# Editing a minibinder against a LOB domain-containing protein

The target was a LOB domain-containing protein from Pentapetalae.

Target sequence: MRTSCNGCRVLRKGCSDDCVIRPCLQWMKSSDAQANATVFLAKFYGRAGLLNLLNAGPDHLRPGIFLLLFCLVF

Starting binder sequence: DEEEEEIIERYARKLLRMFRRMLERNPDILRRFAESEEEYRRLVRKIMRLFEKRARKRLRYLLEEGGEEAIEEFFEFMRSIMLN

Modelled complex:
Amino acid sequence: MRTSCNGCRVLRKGCSDDCVIRPCLQWMKSSDAQANATVFLAKFYGRAGLLNLLNAGPDHLRPGIFLLLFCLVF
Amino acid sequence: DEEEEEIIERYARKLLRMFRRMLERNPDILRRFAESEEEYRRLVRKIMRLFEKRARKRLRYLLEEGGEEAIEEFFEFMRSIMLN
């Protein structure tokens, strides 16, 4: 069984092969960085809100959507 | 106040350098949105302007709410995210 990505871990959600969060985290090498960024976004958008926004785009665009959401919460 | 603006400018410059470096190390994040090199460069410029505007707004808020100490906490958080 594949381990949960760090984003799903900190959100306490299941992590599947088609996880929308896992690809968003790959540019960050540190597990702490991945977790902190996810918690930061979830704090502002909510867990459901963040997932809905990431689901709005296809998988290859999700890292960019994640980054944009990060900039917008400032 | 000129001292407050100087603090905001100093941290904004640092944040922009880190963000630009992160984008340069990870060009695929934004390149996948573009159909050409020209479109990609325009997108990068737009994202950099957005980041700067939002970062300055956040820094000003933090300075007013918790002074330079709050800014330093925010900066350290951002460094931990962007400097892998």

All structures and binding effects here are model predictions, not experimental findings.

## The surface from target Trp27 to Phe74

The first mutant carried p.Leu23Arg in binder helix 1, where the leucine had grazed target Leu67. The predicted annotation was strongly affinity-reducing. The model could no longer place the binder reliably, perhaps because a charged side chain suited this greasy spot poorly.

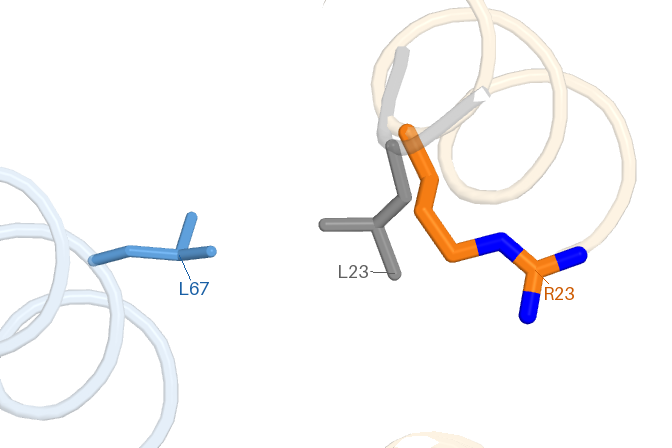
The p.Leu23Arg edit, overlaid on the earlier pose beside target Leu67, with the old side chain gray, the new one orange and target residues blue. Here and below, any dashes link polar atoms that lie close in one sampled model; only those that persist from model to model count as bonds in the text.

The next mutant combined p.Phe19Trp, p.Ile29Val, p.Ala55Leu and p.Phe77Ala. Binder Phe19 had rested on target Leu67 and Cys71, and Ile29 on target Trp27 and Leu67. Binder Ala55 had brushed target Phe74, while Phe77 had covered target Asn36, Phe40 and Phe70. With these edits, predicted binding weakened sharply. No dependable complex emerged. Resizing several nonpolar side chains may have spoiled the fit, but no single edit could be blamed.

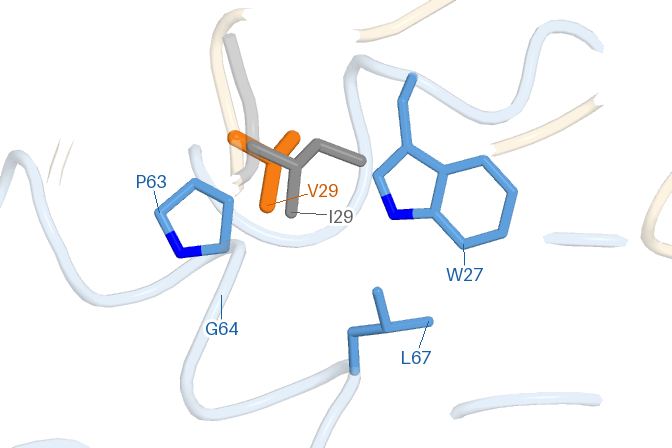
The p.Ile29Val edit, overlaid on the earlier pose near target Trp27, Pro63, Gly64 and Leu67.

In binder helix 3, p.Ile47Asn replaced an isoleucine that just reached target Leu68. There was reason to expect much weaker binding. The binder's placement became uncertain, suggesting that this position needed nonpolar character despite its slight contact, possibly to support the fold.

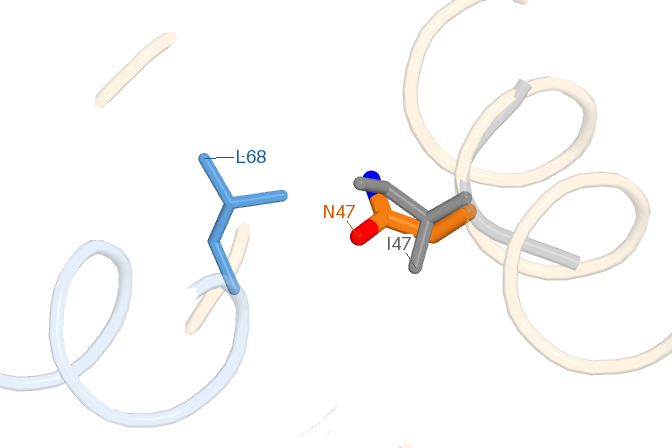
The p.Ile47Asn edit, overlaid on the earlier pose beside target Leu68.

Further along that helix, p.Arg58Met replaced an arginine lying against target Phe74. Introducing it lowered predicted binding greatly, and left no trustworthy pose. Methionine can also lie against a ring, so the missing positive charge may have mattered, although the contacts did not establish this.

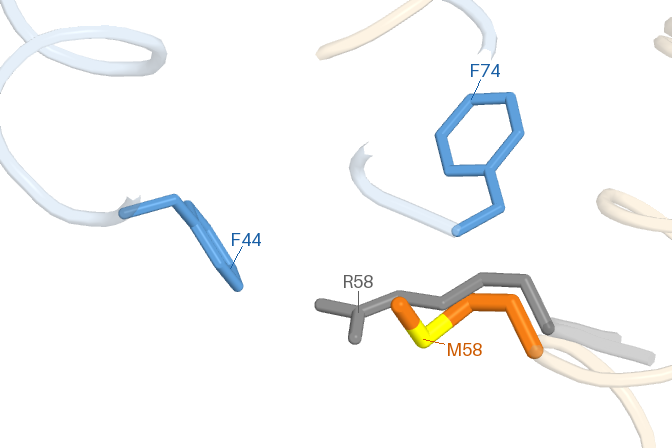
The p.Arg58Met edit with target Phe44 and Phe74.

Another mutant joined p.Asn26Ile, p.Arg54Phe, p.Ser80Asn and p.Asn84Trp. Binder Asn26 had met target Trp27, and Arg54 had leaned on target Phe74 while hydrogen-bonding to the backbone of target Leu72 and Phe74. Binder Ser80 had skimmed target Ala33 and Asn36, and Asn84 had touched target Lys29. The modeled complex suggested far looser binding than in the best design so far, and its geometry was unreliable. Phenylalanine cannot donate arginine's hydrogen bonds, a plausible cost that was not tested alone.

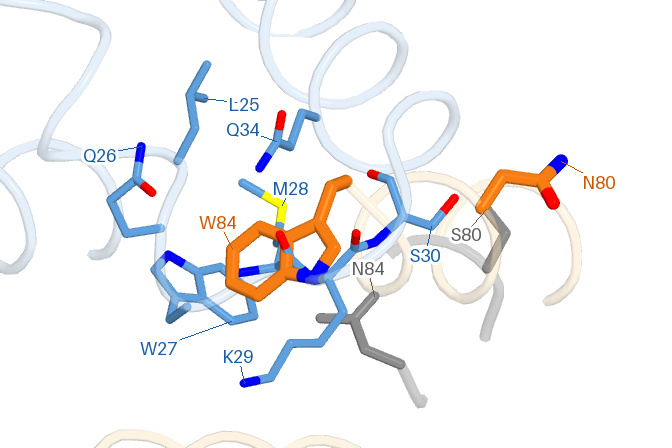
The p.Asn84Trp and p.Ser80Asn edits, overlaid on the earlier pose near target Trp27, Met28, Lys29 and Ser30.

## The patches around target Gly64 and Phe70

In binder helix 2, p.Phe33Met replaced a ring that sat against target Leu61 and Gly64. The predicted annotation was affinity-enhancing, and this mutant became the best design so far. Methionine kept the same partners, while binder Ile47 gained contact with target Leu67 and Cys71, and binder Leu50 with target Cys71. The slimmer, flexible side chain may have let helix 3 settle closer.

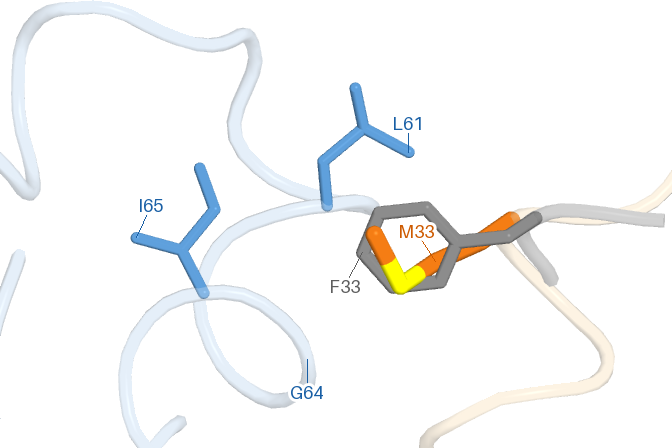
The p.Phe33Met edit with target Leu61, Gly64 and Ile65.

On that background, p.Met78Asn changed a residue of binder helix 4 that had pressed against target Phe70 and Phe74. With this edit, predicted binding improved, and it was carried forward. Asparagine only grazed those rings, so the contacts did not explain the gain. A large nonpolar side chain appeared unnecessary here.

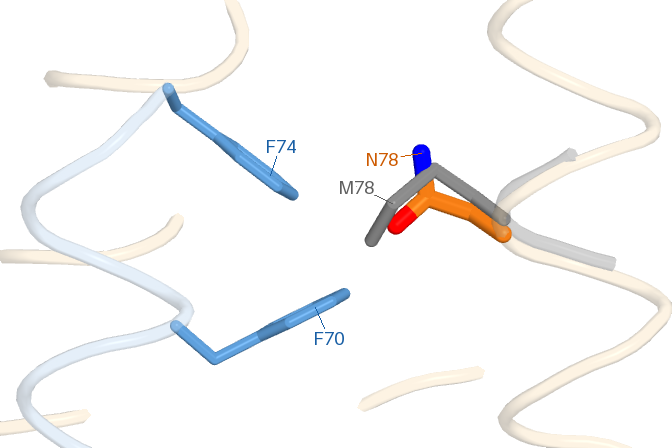
The p.Met78Asn edit with target Phe70 and Phe74.

The following mutant carried p.Met22Phe, p.Ile29Ser, p.Met33Ser and p.Asn78Val. Binder Met22 and Ile29 had shared target Trp27 and Leu67, with Ile29 also reaching target Pro63. Binder Met33 had covered target Leu61 and Gly64, and Asn78 had brushed target Phe70 and Phe74. There was reason to expect much weaker binding. The model found no convincing arrangement. The serines probably stripped nonpolar surface from helix 2, though their effect could not be separated from the other edits.

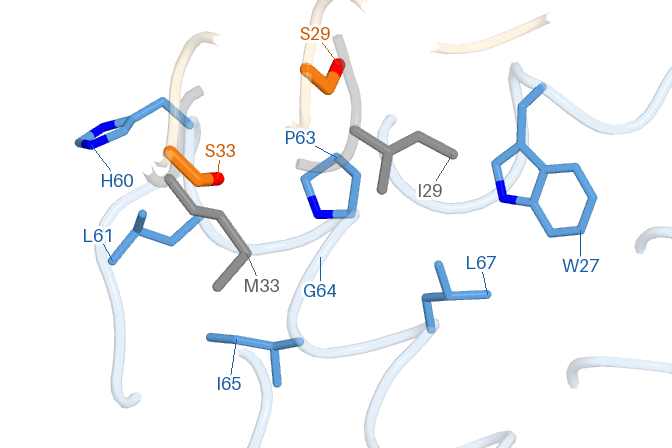
The p.Ile29Ser and p.Met33Ser edits, overlaid on the earlier pose near target Trp27, Leu61, Gly64 and Leu67.

## Target Leu67, Cys71 and the region around Trp27

The edit p.Phe19Glu replaced the binder ring resting on target Leu67 and Cys71. Introducing it lowered predicted binding substantially. Glutamate hardly reached either residue, and binder Ile47 lost its hold on both. Binder Asn84 traded its packing against target Lys29 for a backbone-to-backbone hydrogen bond. The likely problem was putting a charge where a ring had covered a hydrophobic patch.

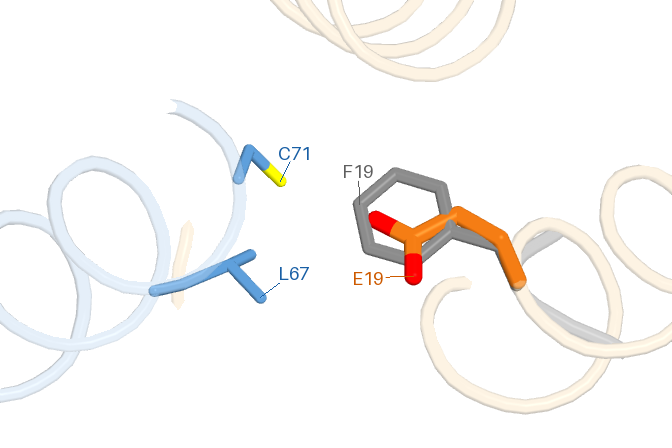
The p.Phe19Glu edit with target Leu67 and Cys71.

Next came p.Ile29Leu, p.Phe77Tyr, p.Ser80His and p.Asn84Val together. Binder Ile29 had contacted target Trp27, Pro63 and Leu67, and Phe77 target Asn36, Phe40 and Phe70. Binder Ser80 had grazed target Ala33, and Asn84 had met target Lys29. The modeled complex suggested far looser binding than in the best design so far.

The pose shifted. Binder Leu29 kept the isoleucine's partners, His80 skimmed target Ser30 and Ala33, Val84 met target Met28 and Lys29, and Met82 gained target Phe74. However, binder Tyr77 only brushed target Asn36, Met22 lost target Leu67, and Ile47 lost target Leu67 and Cys71. The tyrosine hydroxyl may have fitted poorly among the target's rings, but that edit was not isolated.

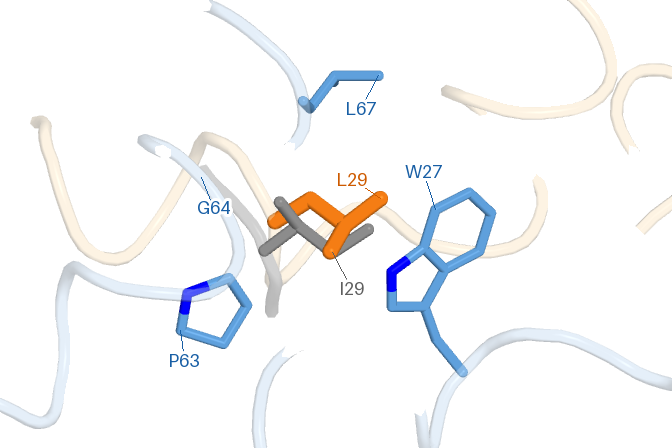
The p.Ile29Leu edit with target Trp27, Pro63, Gly64 and Leu67.

Near the binder's C-terminus, p.Met82Leu replaced a methionine in faint contact with target Trp27 and Phe70. The predicted annotation was affinity-neutral, and the edit was not kept. Leucine sat more firmly against target Trp27, but exchanging similar nonpolar side chains apparently mattered little here.

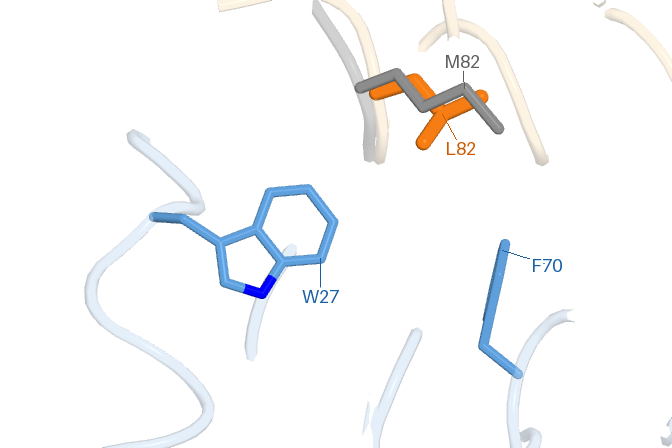
The p.Met82Leu edit with target Trp27 and Phe70.

A further mutant combined p.Arg32Pro, p.Ile47Val, p.Ser80Asn and p.Asn84Gln. Binder Arg32 had lain against target His60, and Ile47 against target Leu67 and Cys71. Binder Ser80 had grazed target Ala33, and Asn84 had touched target Lys29. With these edits, predicted binding improved, and all four entered the best design so far.

Binder Pro32 retained target His60, and Val47 moved to target Leu68. Binder Asn80 still grazed target Ala33, while Gln84 lightly touched target Trp27 and Lys29. Valine preserved the nonpolar character that asparagine had removed at position 47, but the contacts did not reveal which edit produced the gain.

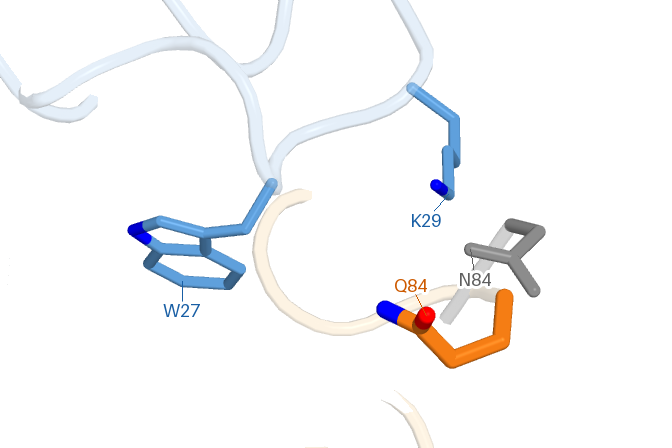
The p.Asn84Gln edit with target Trp27 and Lys29.

## The target stretch from His60 to Phe74

In binder helix 2, p.Leu30Gln replaced a leucine that just reached target Gly64 and Leu67. There was reason to expect much weaker binding. The complex could not be modeled reliably. As at positions 23 and 47, a lightly contacting nonpolar residue may have supported the binder's core or shielded the interface from water.

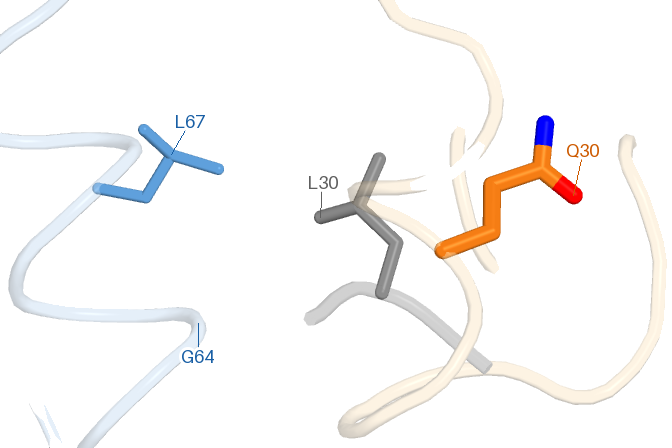
The p.Leu30Gln edit with target Gly64 and Leu67.

The next mutant carried p.Phe19Tyr, p.Leu50Met, p.Phe74Ala and p.Ile81Thr. Binder Phe19 had contacted target Leu67 and Cys71, and Leu50 target Cys71 and Leu72. The binder's own Phe74 had met the target's Phe74, and binder Ile81 had nestled among target Trp27, Met28, Ala37 and Phe70. Introducing these edits lowered predicted binding greatly, leaving the pose unresolved. Lost hydrophobic bulk in helix 4 was one plausible cause among the combined changes.

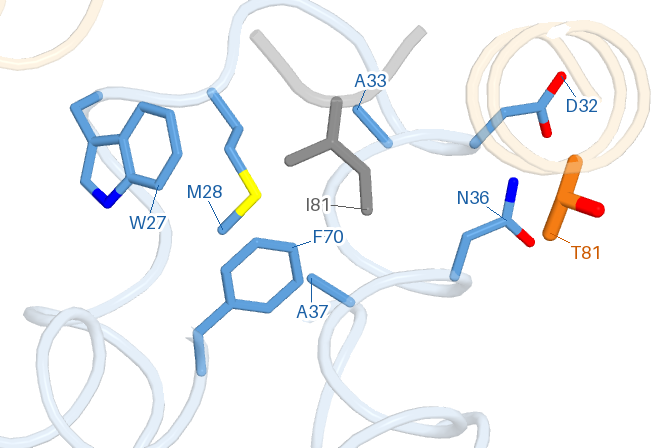
The p.Ile81Thr edit, overlaid on the earlier pose near target Trp27, Met28, Ala37 and Phe70.

Another set comprised p.Leu23Ile, p.Met33Phe, p.Leu50Lys and p.Arg54Lys. Binder Leu23 had brushed target Leu67, Met33 had covered target Leu61 and Gly64, and Leu50 had touched target Cys71 and Leu72. Binder Arg54 had rested on target Phe74 and hydrogen-bonded to the backbone there and at target Leu72. Modeling suggested far looser binding than in the best design so far, with no credible placement. The set undid an earlier gain at position 33, put a charge beside nonpolar residues and altered a hydrogen-bond donor, any of which could have contributed.

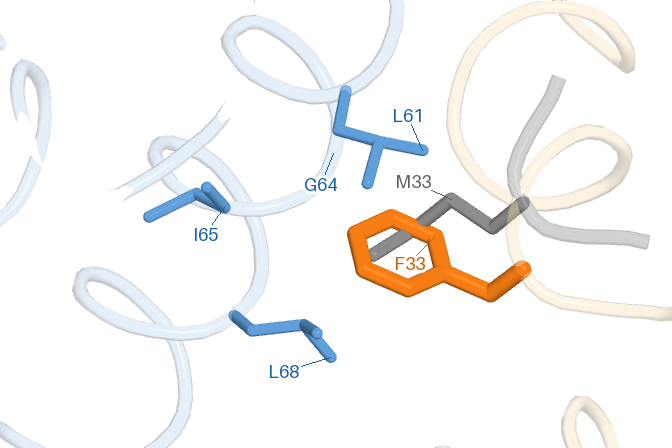
The p.Met33Phe edit with target Leu61, Gly64, Ile65 and Leu68.

The edit p.Leu30Phe revisited the binder leucine that skimmed target Gly64 and Leu67. The predicted annotation was affinity-neutral, and it was not retained. The ring lay against target Gly64, Leu67 and Leu68. Binder Met33 gained target Ile65, but Val47 lost target Leu68, so the changes may have offset one another. Together with the glutamine result, this suggested that nonpolar character mattered more than size at position 30.

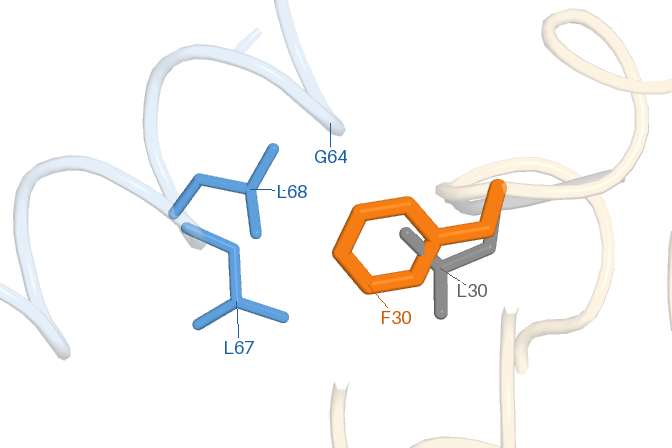
The p.Leu30Phe edit with target Gly64, Leu67 and Leu68.

Nearby, p.Pro32Lys replaced the binder proline touching target His60. With this edit, predicted binding stayed about the same, and the proline remained. Lysine only brushed target His60 and Leu61, suggesting a tolerant edge position where proline was not essential.

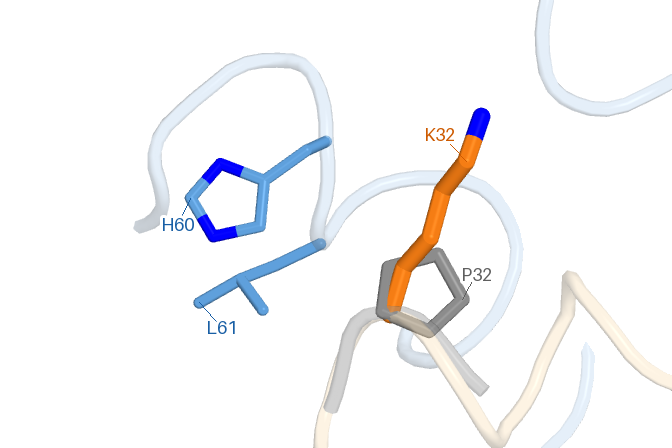
The p.Pro32Lys edit with target His60 and Leu61.

A mutant then combined p.Arg45Glu, p.Lys46Ala, p.Phe51Tyr and p.Glu72Arg. Binder Phe51 had rested against target Cys71 and Phe74, while the other residues had made no lasting target contact. There was reason to expect neither stronger nor weaker binding, and the edits were not kept. Binder Tyr51 held the same partners, Asn80 settled against target Ala33, and the other edited positions stayed clear of the target. Keeping the ring and confining charge changes to noncontacting sites probably preserved the fit.

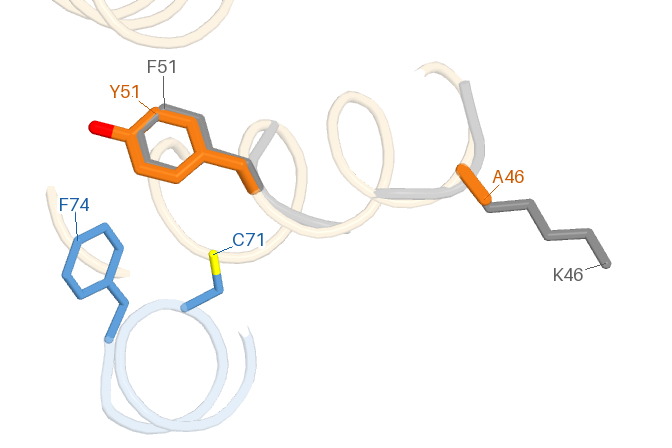
The p.Phe51Tyr and p.Lys46Ala edits with target Cys71 and Phe74.

## The whole interface

The best design overall carried p.Arg32Pro, p.Phe33Met, p.Ile47Val, p.Met78Asn, p.Ser80Asn and p.Asn84Gln. Its predicted binding was far better than that of the starting design, and its interface was modeled with confidence.

Final binder sequence: DEEEEEIIERYARKLLRMFRRMLERNPDILRPMAESEEEYRRLVRKVMRLFEKRARKRLRYLLEEGGEEAIEEFFEFNRNIMLQ

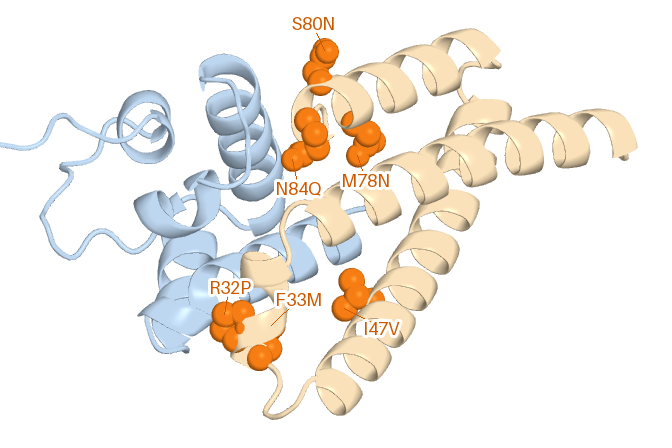
The final complex, with the target pale blue, the binder pale orange and side chains that differ from the start as orange spheres.

The predictions favored broad nonpolar coverage of this target. Binder Phe19, Met22 and Ile29 gathered around target Leu67, with Phe19 also covering target Cys71 and the others target Trp27. Methionine was preferred to phenylalanine at binder position 33, over target Leu61 and Gly64. Binder Val47, Leu50 and an aromatic residue at 51 covered target Leu68, Cys71, Leu72 and Phe74.

Around target Phe74, the predictions favored keeping binder Arg58, the backbone-bonding Arg54 and the binder's own Phe74. Binder Phe77 and Ile81 supplied hydrophobic bulk beside target Phe70. Of these, only Arg58 was tested alone, so the case for the others rested on contacts and combined edits.

The predictions disfavored charged or polar replacements at binder positions 19, 23, 30 and 47, even where direct contact was slight. They left room for variation at 32, 82 and the noncontacting positions tested, and preferred a small polar asparagine to methionine at 78. Extra contact alone did not ensure better predicted binding.